# Mutating an antibody Fv against an arthropod KOW domain-containing protein

The target was a KOW domain-containing protein from Arthropoda.

Target sequence: MKRNPLVTSSRRKNRKRHFSAPSHIRRRLMSAPLSKELRQKYNVKTMPVRKDDEVQVVRGHYKGQAVGKVIQVYRKKFIIYIERIQREKANGASVYVGIHPSKVCTIHLI

Starting Fv, numbered sequentially along each chain: VH: DVQLQESGPGLVKPSQSLSLTCSVTGYSKTSSYNDSWIRQFPGNKLEWMGYIYSSGYTYFNPSLKSRFSITRDTSKNQFFLKLNSVTTEDTATYYCTRGEGSSTELLFWGQGTSVTVSS VL: DIQLTQTTSSLSASLGDRVTISCRASQDVNNYLNWYQQKPDGTVKLLIYYASKLASGVPSRFTASGSGRDYSLAISNLEQEDIATYFCQQGWSNPWTFGGGTKLEIK

Modelled complex:
């Protein structure tokens, strides 16, 4: 049952809206929580993730990995690549793992 | 530049707790850093014990099995080692270090302090 | 844990020589490999970071290279002050780990 008549319940339309959103909406979706120290310093709870910010993975498979620098922000796919957060392919090569910003905490802003 | 100095007792009895202080002086250009404890056993083996990041995030080497913790007093620019239930196998030279940001190299080292665990 | 192996534990060379110290990791460390010099008095100094980058104030006769699992430190034109033990350290994965060290002596 649809709870709000002003919004669509279509999964296809919701996915289309998400991935085709304007850049200011995509920026909000690419936001991560700030550490307690940063929240107190800047008086905000979240900030868009940028290249060279330092983040900690706090959720998901890679939770508890070291603090890493953001090496790439991939807004089209809503992922970031983080220094040292990689997986090993079958041929032994390492590749970066895409991490959604909701799974990290920003601990230093560039 | 940043300078680090370890202090604490050089002799600790088995089953007691080891406590060390690292005092940090000098001027750092960045507010983001990581502070580590490293120990060197007789025979030269180095073991990284863990760090505390400037945000307060910690990671402790699982080899220390919850006996180890790092705390800090940012107002005095100090961080501390506590190692519980020590044995003679904890006899080592203990170093404190600081790295910049999320970097993995240990850029600044203290002189080291020798700790002997003996009855 | 990533094990680092420095197969040569002790190395003897003459003043002016070039020496090479090896470090092999148990898995890829993707250039997150650092080198330290520990003098006989126990003081430790960073020489090289990120596999090949020279730390500030370190003479250019120190060079390093490597990738994947295999890394090396080279010291050219050996001087008396180079008497030390040299350690590699990986920063790829927690816990960070060190090699067993290579003691350099000048004969």
């Amino acid at each position: 049952m649809k709870r709000n008549p002003l919004v669509t319940s279509s999964r296809r339309k919701n996915r289309k809206r998400h991935f085709s959103a304007p850049s200011h909406i995509r920026r909000r979706l690419m936001s991560a929580p700030l550490s307690k120290e940063l929240r107190q310093k800047y008086n905000v709870k979240t900030m868009p993730v940028r290249k060279d910010d330092e983040v900690q993975v706090v959720r998901g498979h890679y939770k508890g990995q070291a603090v890493g620098k953001v090496i790439q922000v991939y807004r089209k796919k809503f992922i970031i690549y983080i220094e040292r957060i990689q997986r090993e392919k079958a041929n032994g090569a390492s590749v970066y793992v895409g991490i959604h910003p909701s799974k990290v905490c920003t601990i230093h802003l560039i | 530049d940043v300078q680090l100095q370890e202090s604490g007792p050089g002799l600790v009895k088995p089953s007691q707790s080891l406590s060390l202080t690292c005092s940090v002086t000098g001027y750092s250009k960045t507010s983001s850093y990581n502070d580590s404890w490293i120990r060197q056993f007789p025979g030269n083996k180095l073991e990284w014990m863990g760090y505390i990041y400037s945000s307060g995030y910690t990671y402790f080497n699982p080899s220390l099995k919850s006996r180890f913790s790092i705390t800090r007093d940012t107002s005095k620019n100090q961080f501390f080692l506590k190692l519980n239930s020590v044995t003679t196998e904890d006899t080592a030279t203990y170093y404190c270090t600081r790295g910049e940001g999320s970097s993995t190299e240990l850029l600044f080292w203290g002189q080291g302090t020798s700790v002997t665990v003996s009855s | 844990d990533i094990q680092l192996t420095q197969t040569t534990s002790s190395l003897s060379a003459s003043l002016g020589d070039r020496v090479t110290i090896s470090c092999r990791a148990s898995q890829d460390v993707n250039n997150y490999l650092n080198w330290y010099q520990q003098k006989p008095d126990g003081t430790v100094k960073l020489l090289i970071y990120y596999a090949s980058k020279l730390a500030s104030g370190v003479p250019s006769r120190f060079t390093a290279s490597g990738s994947g699992r295999d890394y090396s430190l080279a010291i050219s034109n050996l001087e008396q002050e180079d008497i030390a033990t040299y350690f590699c350290q990986q920063g790829w994965s927690n816990p960070w780990t060190f090699g067993g060290g290579t003691k350099l002596e000048i004969k």

All structures and binding effects described here were predicted by computation, and none was measured.

## Heavy p.Tyr53Phe/p.Gly101Asn

Heavy Tyr53, in CDR-H2, lay against the target's Val67 and Ile107, while heavy Gly101, in CDR-H3, grazed target Glu54. The variant was inferior by the score, so the starting design remained the parent sequence. The model could not place it reliably. Losing the tyrosine hydroxyl may have mattered, or a side chain at 101 may have crowded the loop.

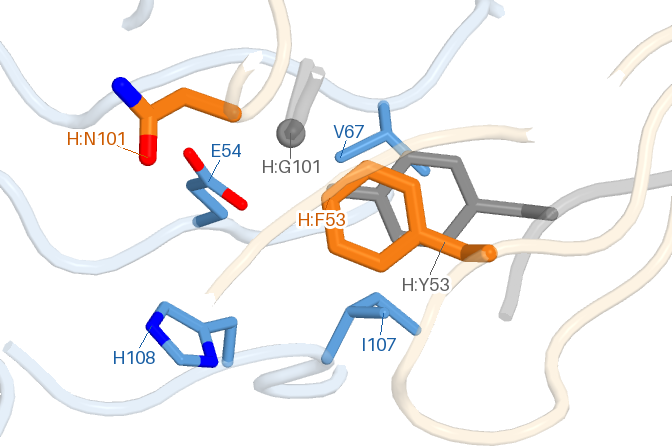
Heavy p.Tyr53Phe/p.Gly101Asn near target Glu54, Val67, Ile107 and His108, with old side chains gray, new ones orange and target residues blue. Only one of the repeated predictions is pictured each time, with dashes for its possible hydrogen bonds; the description keeps to bonds found in a majority of the models.

## Heavy p.Ser32Val and light p.Pro95His

Heavy Ser32, in CDR-H1, hydrogen-bonded to target Glu54 and touched His108. Light Pro95, in CDR-L3, had no consistent contact. This variant scored about level with the parent sequence, which was kept. Val32 still touched His108 but could not bond to Glu54, and His95 stayed off the target. That hydrogen bond seemed dispensable in this setting.

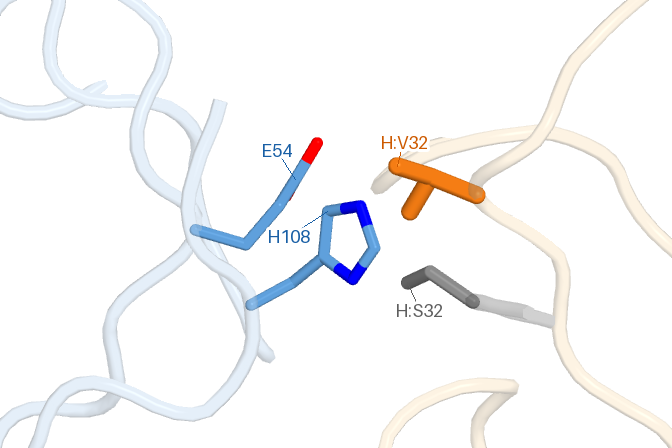
Heavy p.Ser32Val with target Glu54 and His108.

## Heavy p.Ser32Asp/p.Ser102Ala

Both serines met target Glu54. Heavy Ser32 hydrogen-bonded to it, while heavy Ser102, in CDR-H3, used its backbone to bond to Glu54 and Arg84 and also nestled against Val67 and Gly68. By the model, the variant was far less likely to bind, and no dependable pose emerged. Aspartate would bring a negative charge beside Glu54, a plausible cause, though removing the Ser102 hydroxyl could also have contributed.

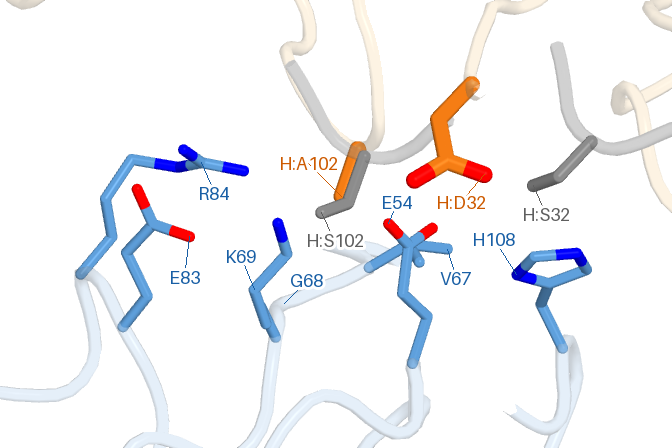
Heavy p.Ser32Asp/p.Ser102Ala among target Glu54, Val67, Gly68, Arg84 and His108.

## Heavy p.Ser32Asp and light p.Tyr32Phe

Here the aspartate at heavy Ser32, Glu54's partner, came with a mutation in CDR-L1. Light Tyr32 hydrogen-bonded to target Glu83 and rested on Arg84. The pair was far inferior by the score and left the pose uncertain. Phenylalanine lacks the hydroxyl for that bond, so each mutation may have cost an interaction with a target glutamate.

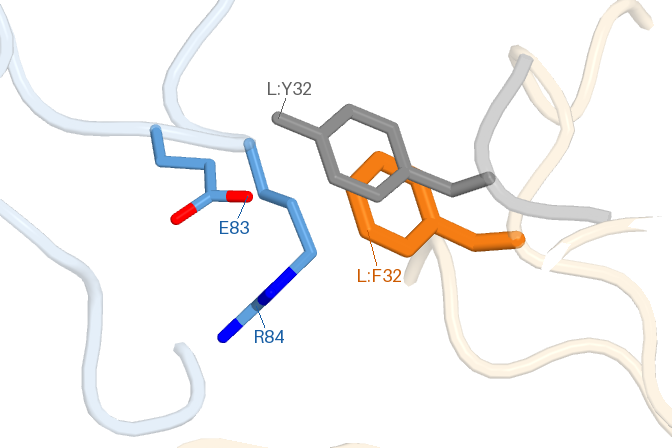
Light p.Tyr32Phe with target Glu83 and Arg84.

## Heavy p.Tyr53Ile and light p.Trp92Tyr

Heavy Tyr53 covered target Val67 and Ile107, and light Trp92, in CDR-L3, leaned on target Arg84 and Gln86. The model rated this variant much less likely to bind and settled on no clear arrangement. Both replacements were smaller, so a loss of broad aromatic surface is a reasonable guess.

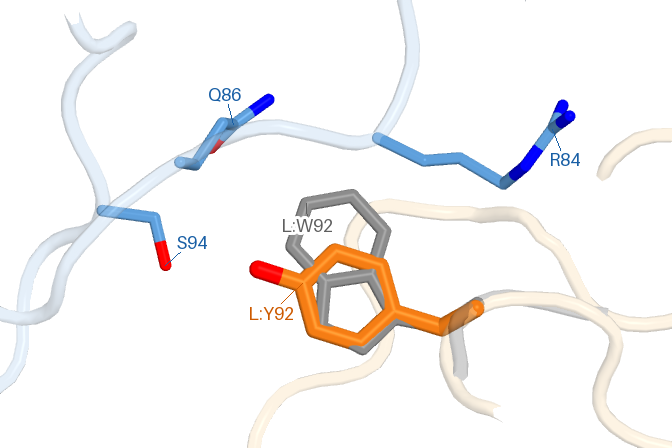
Light p.Trp92Tyr, overlaid on the parent's pose, near target Arg84, Gln86 and Ser94.

## Heavy p.Ser55Glu and light p.Asn94Thr

Heavy Ser55, in CDR-H2, sat against target Ile107, and light Asn94, in CDR-L3, brushed target Gln65 and Ala66. The score was essentially unchanged, and the parent sequence stayed. Glu55 only skimmed target Glu37, Ile107 and His108, while Thr94 had no lasting contact. Neither original side chain appeared to contribute much in this pose.

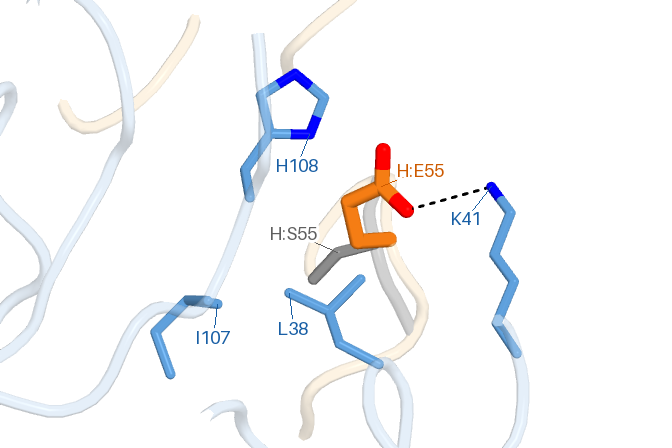
Heavy p.Ser55Glu, with the parent overlaid on the new pose, near target Leu38, Lys41, Ile107 and His108.

## Heavy p.Tyr53Trp and light p.Tyr32Phe

Two tyrosines changed: heavy Tyr53, over target Val67 and Ile107, and light Tyr32, at target Glu83 and Arg84. By the score, the result was far inferior, with no trustworthy pose. Tryptophan may have been too bulky for its site, but the missing light-chain hydroxyl offered a second explanation.

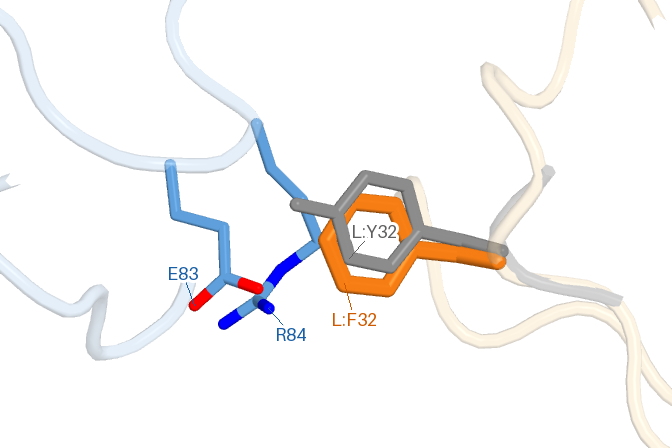
Light p.Tyr32Phe, overlaid on the parent's pose, beside target Glu83 and Arg84.

## Heavy p.Ser32Asn and light p.Trp96Phe

Heavy Ser32 contacted target Glu54 and His108, whereas light Trp96, in CDR-L3, had no regular target contact. This variant was superior by the score and became the parent sequence. Asn32 kept both the Glu54 hydrogen bond and the His108 contact, and heavy Ser102 gained another bond to Glu54. A neutral amide can donate to a carboxylate without repelling it, which may have suited the site. Phe96 remained off the target, but an indirect contribution could not be excluded.

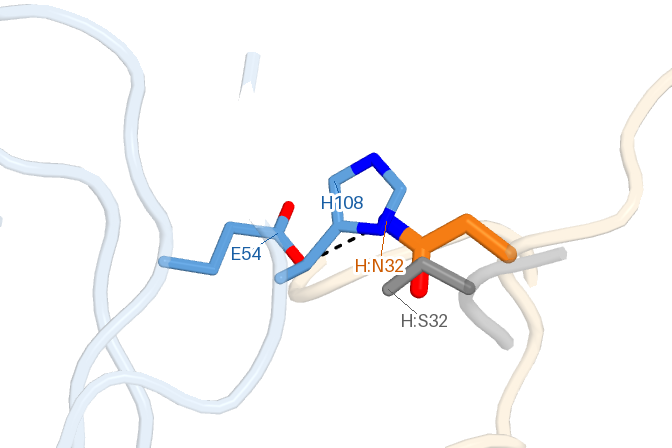
Heavy p.Ser32Asn with target Glu54 and His108.

## Heavy p.Ser102Gly and light p.Asn30Glu

Heavy Ser102 now bonded to target Glu54 through both side chain and backbone, and to Arg84 through its backbone. Light Asn30, in CDR-L1, lightly touched target Gln86 and Ser94. The variant was far less likely to bind, by the model, which could not position it with confidence. Glycine removes the hydroxyl and may have loosened CDR-H3, though the added negative charge could also have hurt.

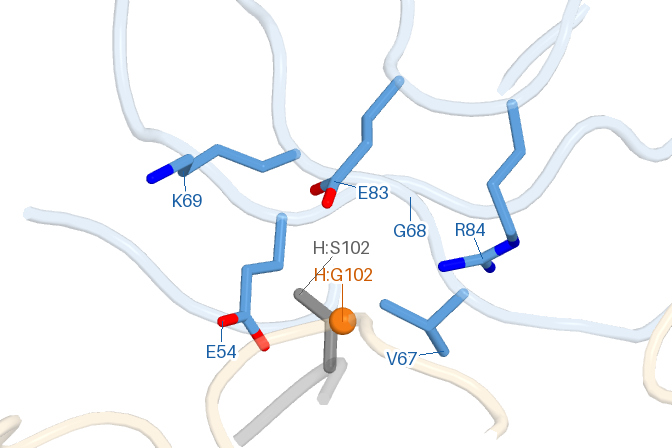
Heavy p.Ser102Gly among target Glu54, Val67, Gly68, Glu83 and Arg84.

## Heavy p.Asn32Val/p.Ser55Glu

Heavy Asn32 bonded to target Glu54 and touched His108, and heavy Ser55 met target Ile107. The combination proved far inferior by the score, without a convincing pose. Each replacement had appeared in a variant that held level, but separately and on the earlier parent sequence. Losing the Glu54 bond while adding an acid near target Glu37 may have been too much at once.

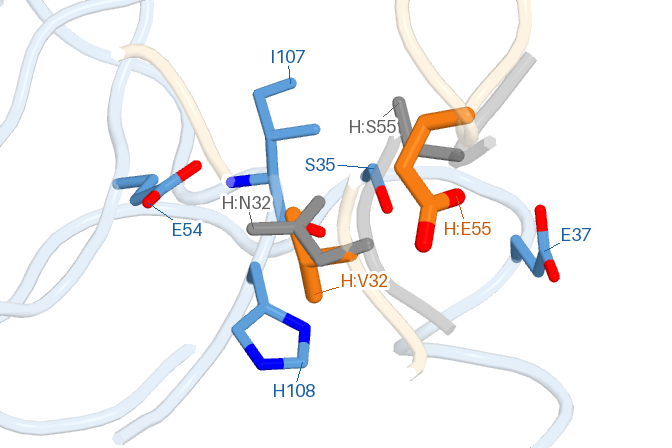
Heavy p.Asn32Val/p.Ser55Glu near target Glu37, Glu54, Ile107 and His108.

## Heavy p.Tyr57Glu/p.Gly101Ile

Heavy Tyr57, in CDR-H2, lay on target Gln56 and Val67, and heavy Gly101 just reached target Glu54. The model judged binding much less likely and gave no reliable placement. Glutamate would be a poor substitute for a ring against valine, and isoleucine may not have fitted where glycine had been.

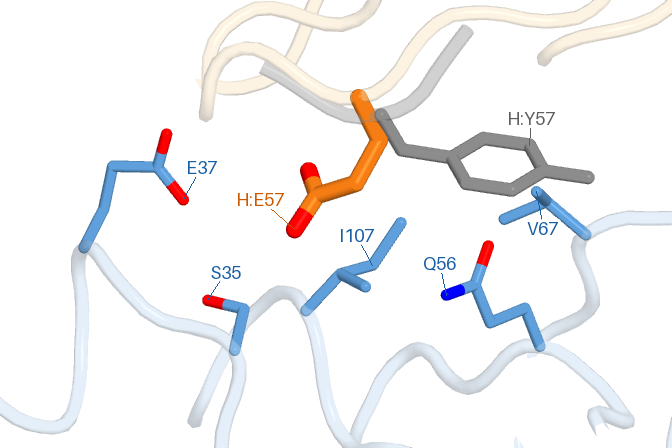
Heavy p.Tyr57Glu, overlaid on the parent's pose, near target Glu37, Gln56, Val67 and Ile107.

## Heavy p.Tyr51Arg and light p.Tyr32Phe

Heavy Tyr51, in CDR-H2, had a glancing contact with target Val67. Light Tyr32 bonded to target Glu83 and pressed against both it and Arg84. The variant was inferior by the score. The pose moved, Arg51 found no steady partner, and Phe32 kept the packing without the hydrogen bond. Either that loss or the new charge in CDR-H2 could have been responsible.

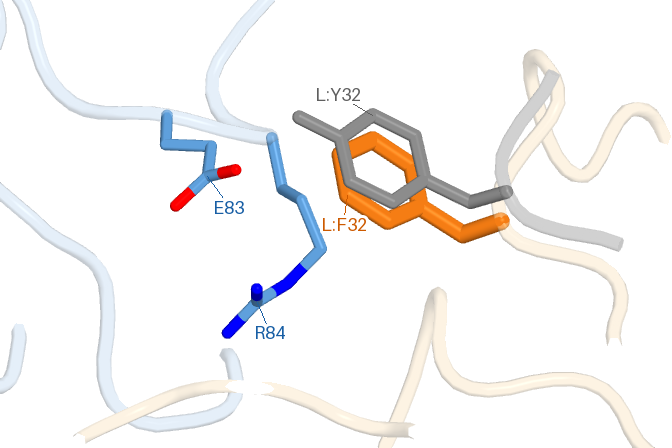
Light p.Tyr32Phe against target Glu83 and Arg84.

## Heavy p.Asn32Asp/p.Gly56Gln

Heavy Asn32 was hydrogen-bonded to target Glu54, and heavy Gly56, in CDR-H2, skirted the target's helical Glu37. Binding was far less likely, by the model, and the pose was unresolved. Aspartate is nearly asparagine's shape but trades a donor for a negative charge. All three variants with heavy Asp32 fared very poorly, consistent with repulsion from Glu54, although each carried a second mutation.

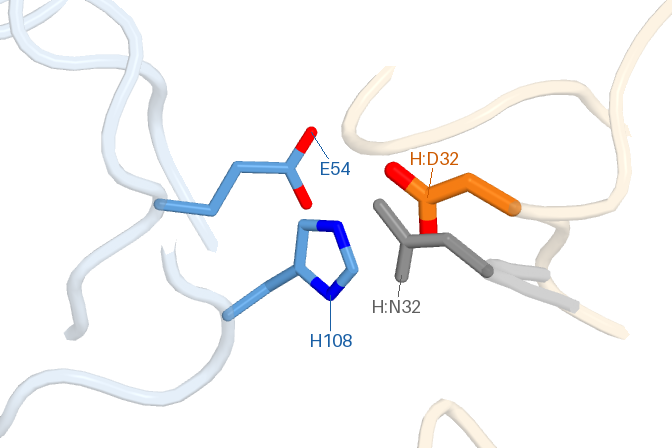
Heavy p.Asn32Asp with target Glu54 and His108.

## Heavy p.Gly56Leu and light p.Asn94Val

Both original residues made only faint contacts, heavy Gly56 with target Glu37 and light Asn94 with target Gly64, Gln65 and Ala66. The score marked this variant as inferior. Neither new side chain held on to the target, and the pose shifted. Heavy Tyr57 left target Val67 for Gly64 and Gln65, bonding to the Gly64 backbone, while heavy Tyr53 lost target Ile107. Replacing glycine may have reshaped CDR-H2 and disturbed its hydrophobic contacts.

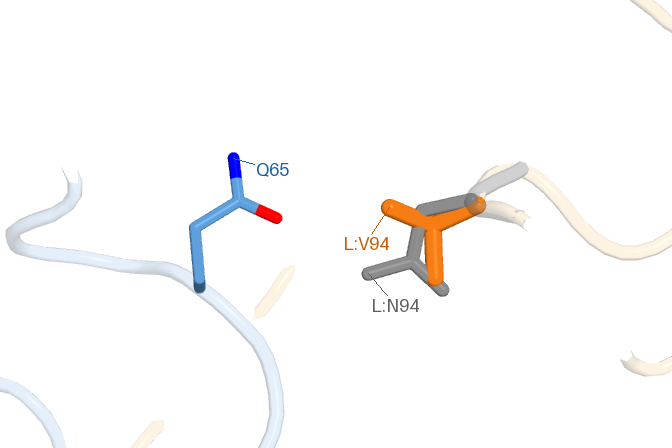
Light p.Asn94Val, with the parent overlaid on the new pose, near target Gln65.

## Heavy p.Tyr53Thr

This single mutation replaced the heavy-chain ring resting on target Val67 and Ile107. It was far inferior by the score, and the model found no credible pose. Threonine has a hydroxyl but probably could not span those two residues. Variants with phenylalanine, isoleucine and tryptophan here had also lost ground, alongside other mutations, suggesting that the site preferred tyrosine's particular shape and polar tip.

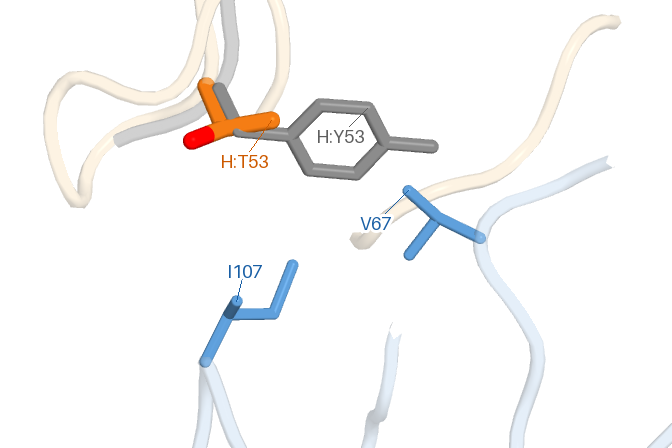
Heavy p.Tyr53Thr, overlaid on the parent's pose, with target Val67 and Ile107.

## Heavy p.Tyr57Phe and light p.Tyr32Val

Heavy Tyr57 contacted target Gln56 and Val67, while light Tyr32 bonded to target Glu83 and lay along Arg84. By the model, this variant was more likely to bind, and it became the parent sequence.

Phe57 now met target Ile107, a good match for a nonpolar ring, and Val32 still touched Arg84. Heavy Ser102 switched its side-chain hydrogen bond from target Glu54 to Glu83. Light Tyr50 came onto Arg84, while light Trp92 left it and gained target Tyr62. The light Tyr32 hydroxyl was therefore not essential. Valine may have made room for a rearrangement that phenylalanine could not, but neither mutation was tested alone.

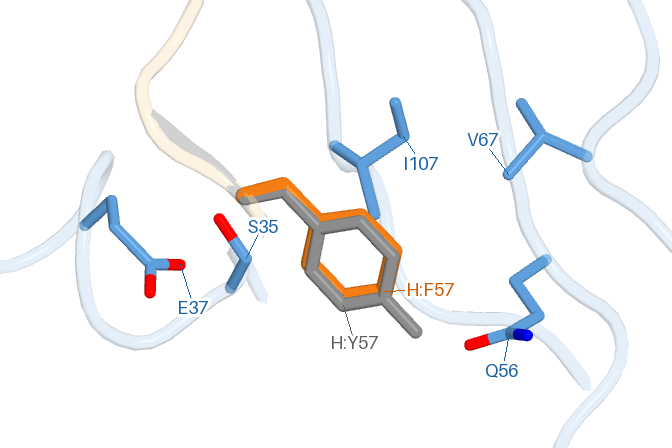
Heavy p.Tyr57Phe, with the parent overlaid on the new pose, near target Gln56, Val67 and Ile107.

## Heavy p.Ser102Tyr/p.Thr104Asp

Heavy Ser102 bonded to target Glu54, Glu83 and Arg84 while sitting against Val67 and Gly68. Heavy Thr104, also in CDR-H3, touched Arg84. The variant was far inferior by the score and could not be docked with any certainty. Tyrosine was probably too large for so enclosed a spot. Aspartate might have paired with Arg84, but any such benefit did not rescue the combination.

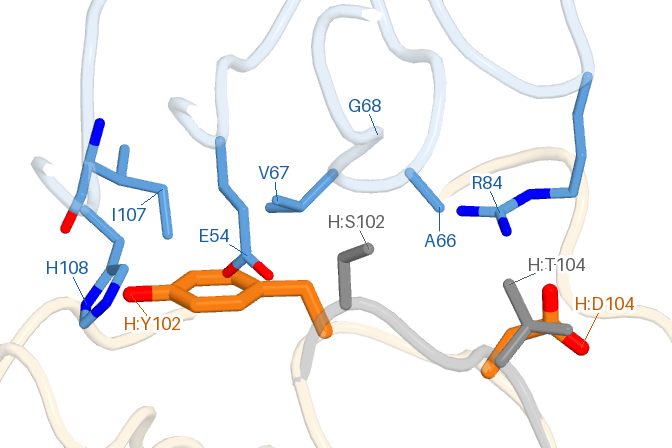
Heavy p.Ser102Tyr/p.Thr104Asp, overlaid on the parent's pose, among target Glu54, Val67, Gly68 and Arg84.

## Light p.Asn94Leu

In the current parent sequence, light Asn94 made a backbone-to-backbone hydrogen bond with target Gly64. The variant was superior by the score and was carried forward. Leu94 preserved that bond and added contact with target Ala66, while heavy Asn32 gained a hydrogen bond to target His108. Leucine's longer nonpolar side chain probably reached a surface that threonine and valine had not, although those were tried on earlier parents with other mutations.

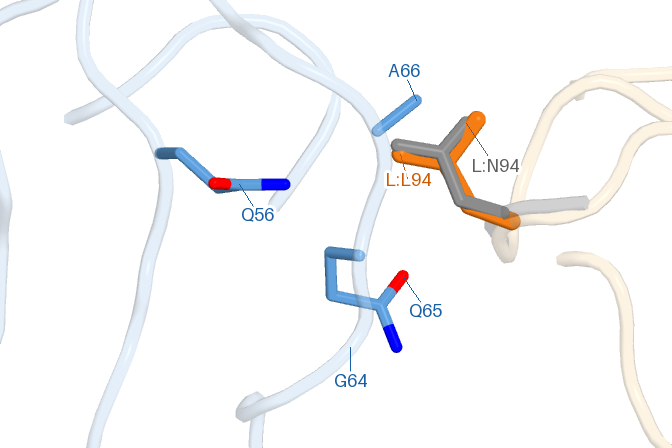
Light p.Asn94Leu near target Gln56, Gly64, Gln65 and Ala66.

## The final design and what the target favors

The best design combined heavy p.Ser32Asn/p.Tyr57Phe with light p.Tyr32Val/p.Asn94Leu/p.Trp96Phe. It was far superior to the start by the score, though its predicted interface was only moderately confident.

Final sequence: VH: DVQLQESGPGLVKPSQSLSLTCSVTGYSKTSNYNDSWIRQFPGNKLEWMGYIYSSGFTYFNPSLKSRFSITRDTSKNQFFLKLNSVTTEDTATYYCTRGEGSSTELLFWGQGTSVTVSS VL: DIQLTQTTSSLSASLGDRVTISCRASQDVNNVLNWYQQKPDGTVKLLIYYASKLASGVPSRFTASGSGRDYSLAISNLEQEDIATYFCQQGWSLPFTFGGGTKLEIK

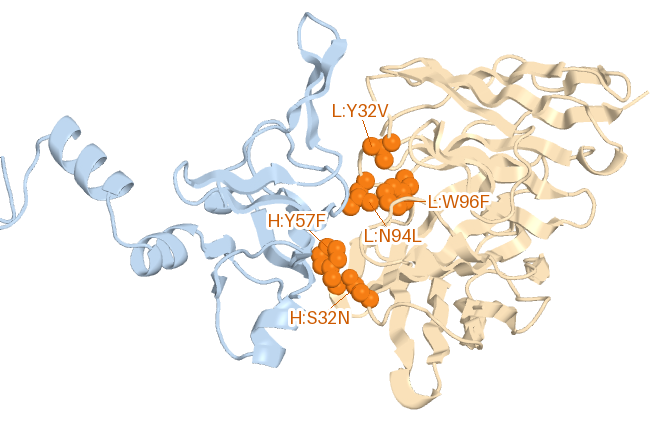
The final complex, with the target pale blue, the binder pale orange and side chains that differ from the start as orange spheres.

The predictions favored neutral hydrogen-bonding groups at the target's Glu54 and Glu83. Heavy Asn32 bridged Glu54 and His108, and the small, polar heavy Ser102 reached both glutamates and Arg84. Target Arg84 was also flanked by uncharged side chains: heavy Thr104 and light Val32 and Tyr50.

At target Val67 and Ile107, the model favored aromatic rings. Heavy Tyr53 covered both and heavy Phe57 met Ile107, whose backbone bonded to heavy Ser55.

The target loop from Tyr62 to Ala66 suited nonpolar side chains backed by main-chain hydrogen bonds. Light Trp92 lay against target Tyr62, Gln65 and Ile85 and bonded to Gln65 and the Ala66 backbone. Light Ser93 and Leu94 bonded to the backbone of target Gly64, while light Leu94 and Phe96 covered Ala66.

The predictions argued against replacing heavy Tyr53, especially with a small residue. With less certainty, because the mutations came in pairs, they also disfavored an acid at heavy 32 or 57, phenylalanine at light 32, replacing heavy Ser102, and adding side chains at heavy Gly56 or Gly101.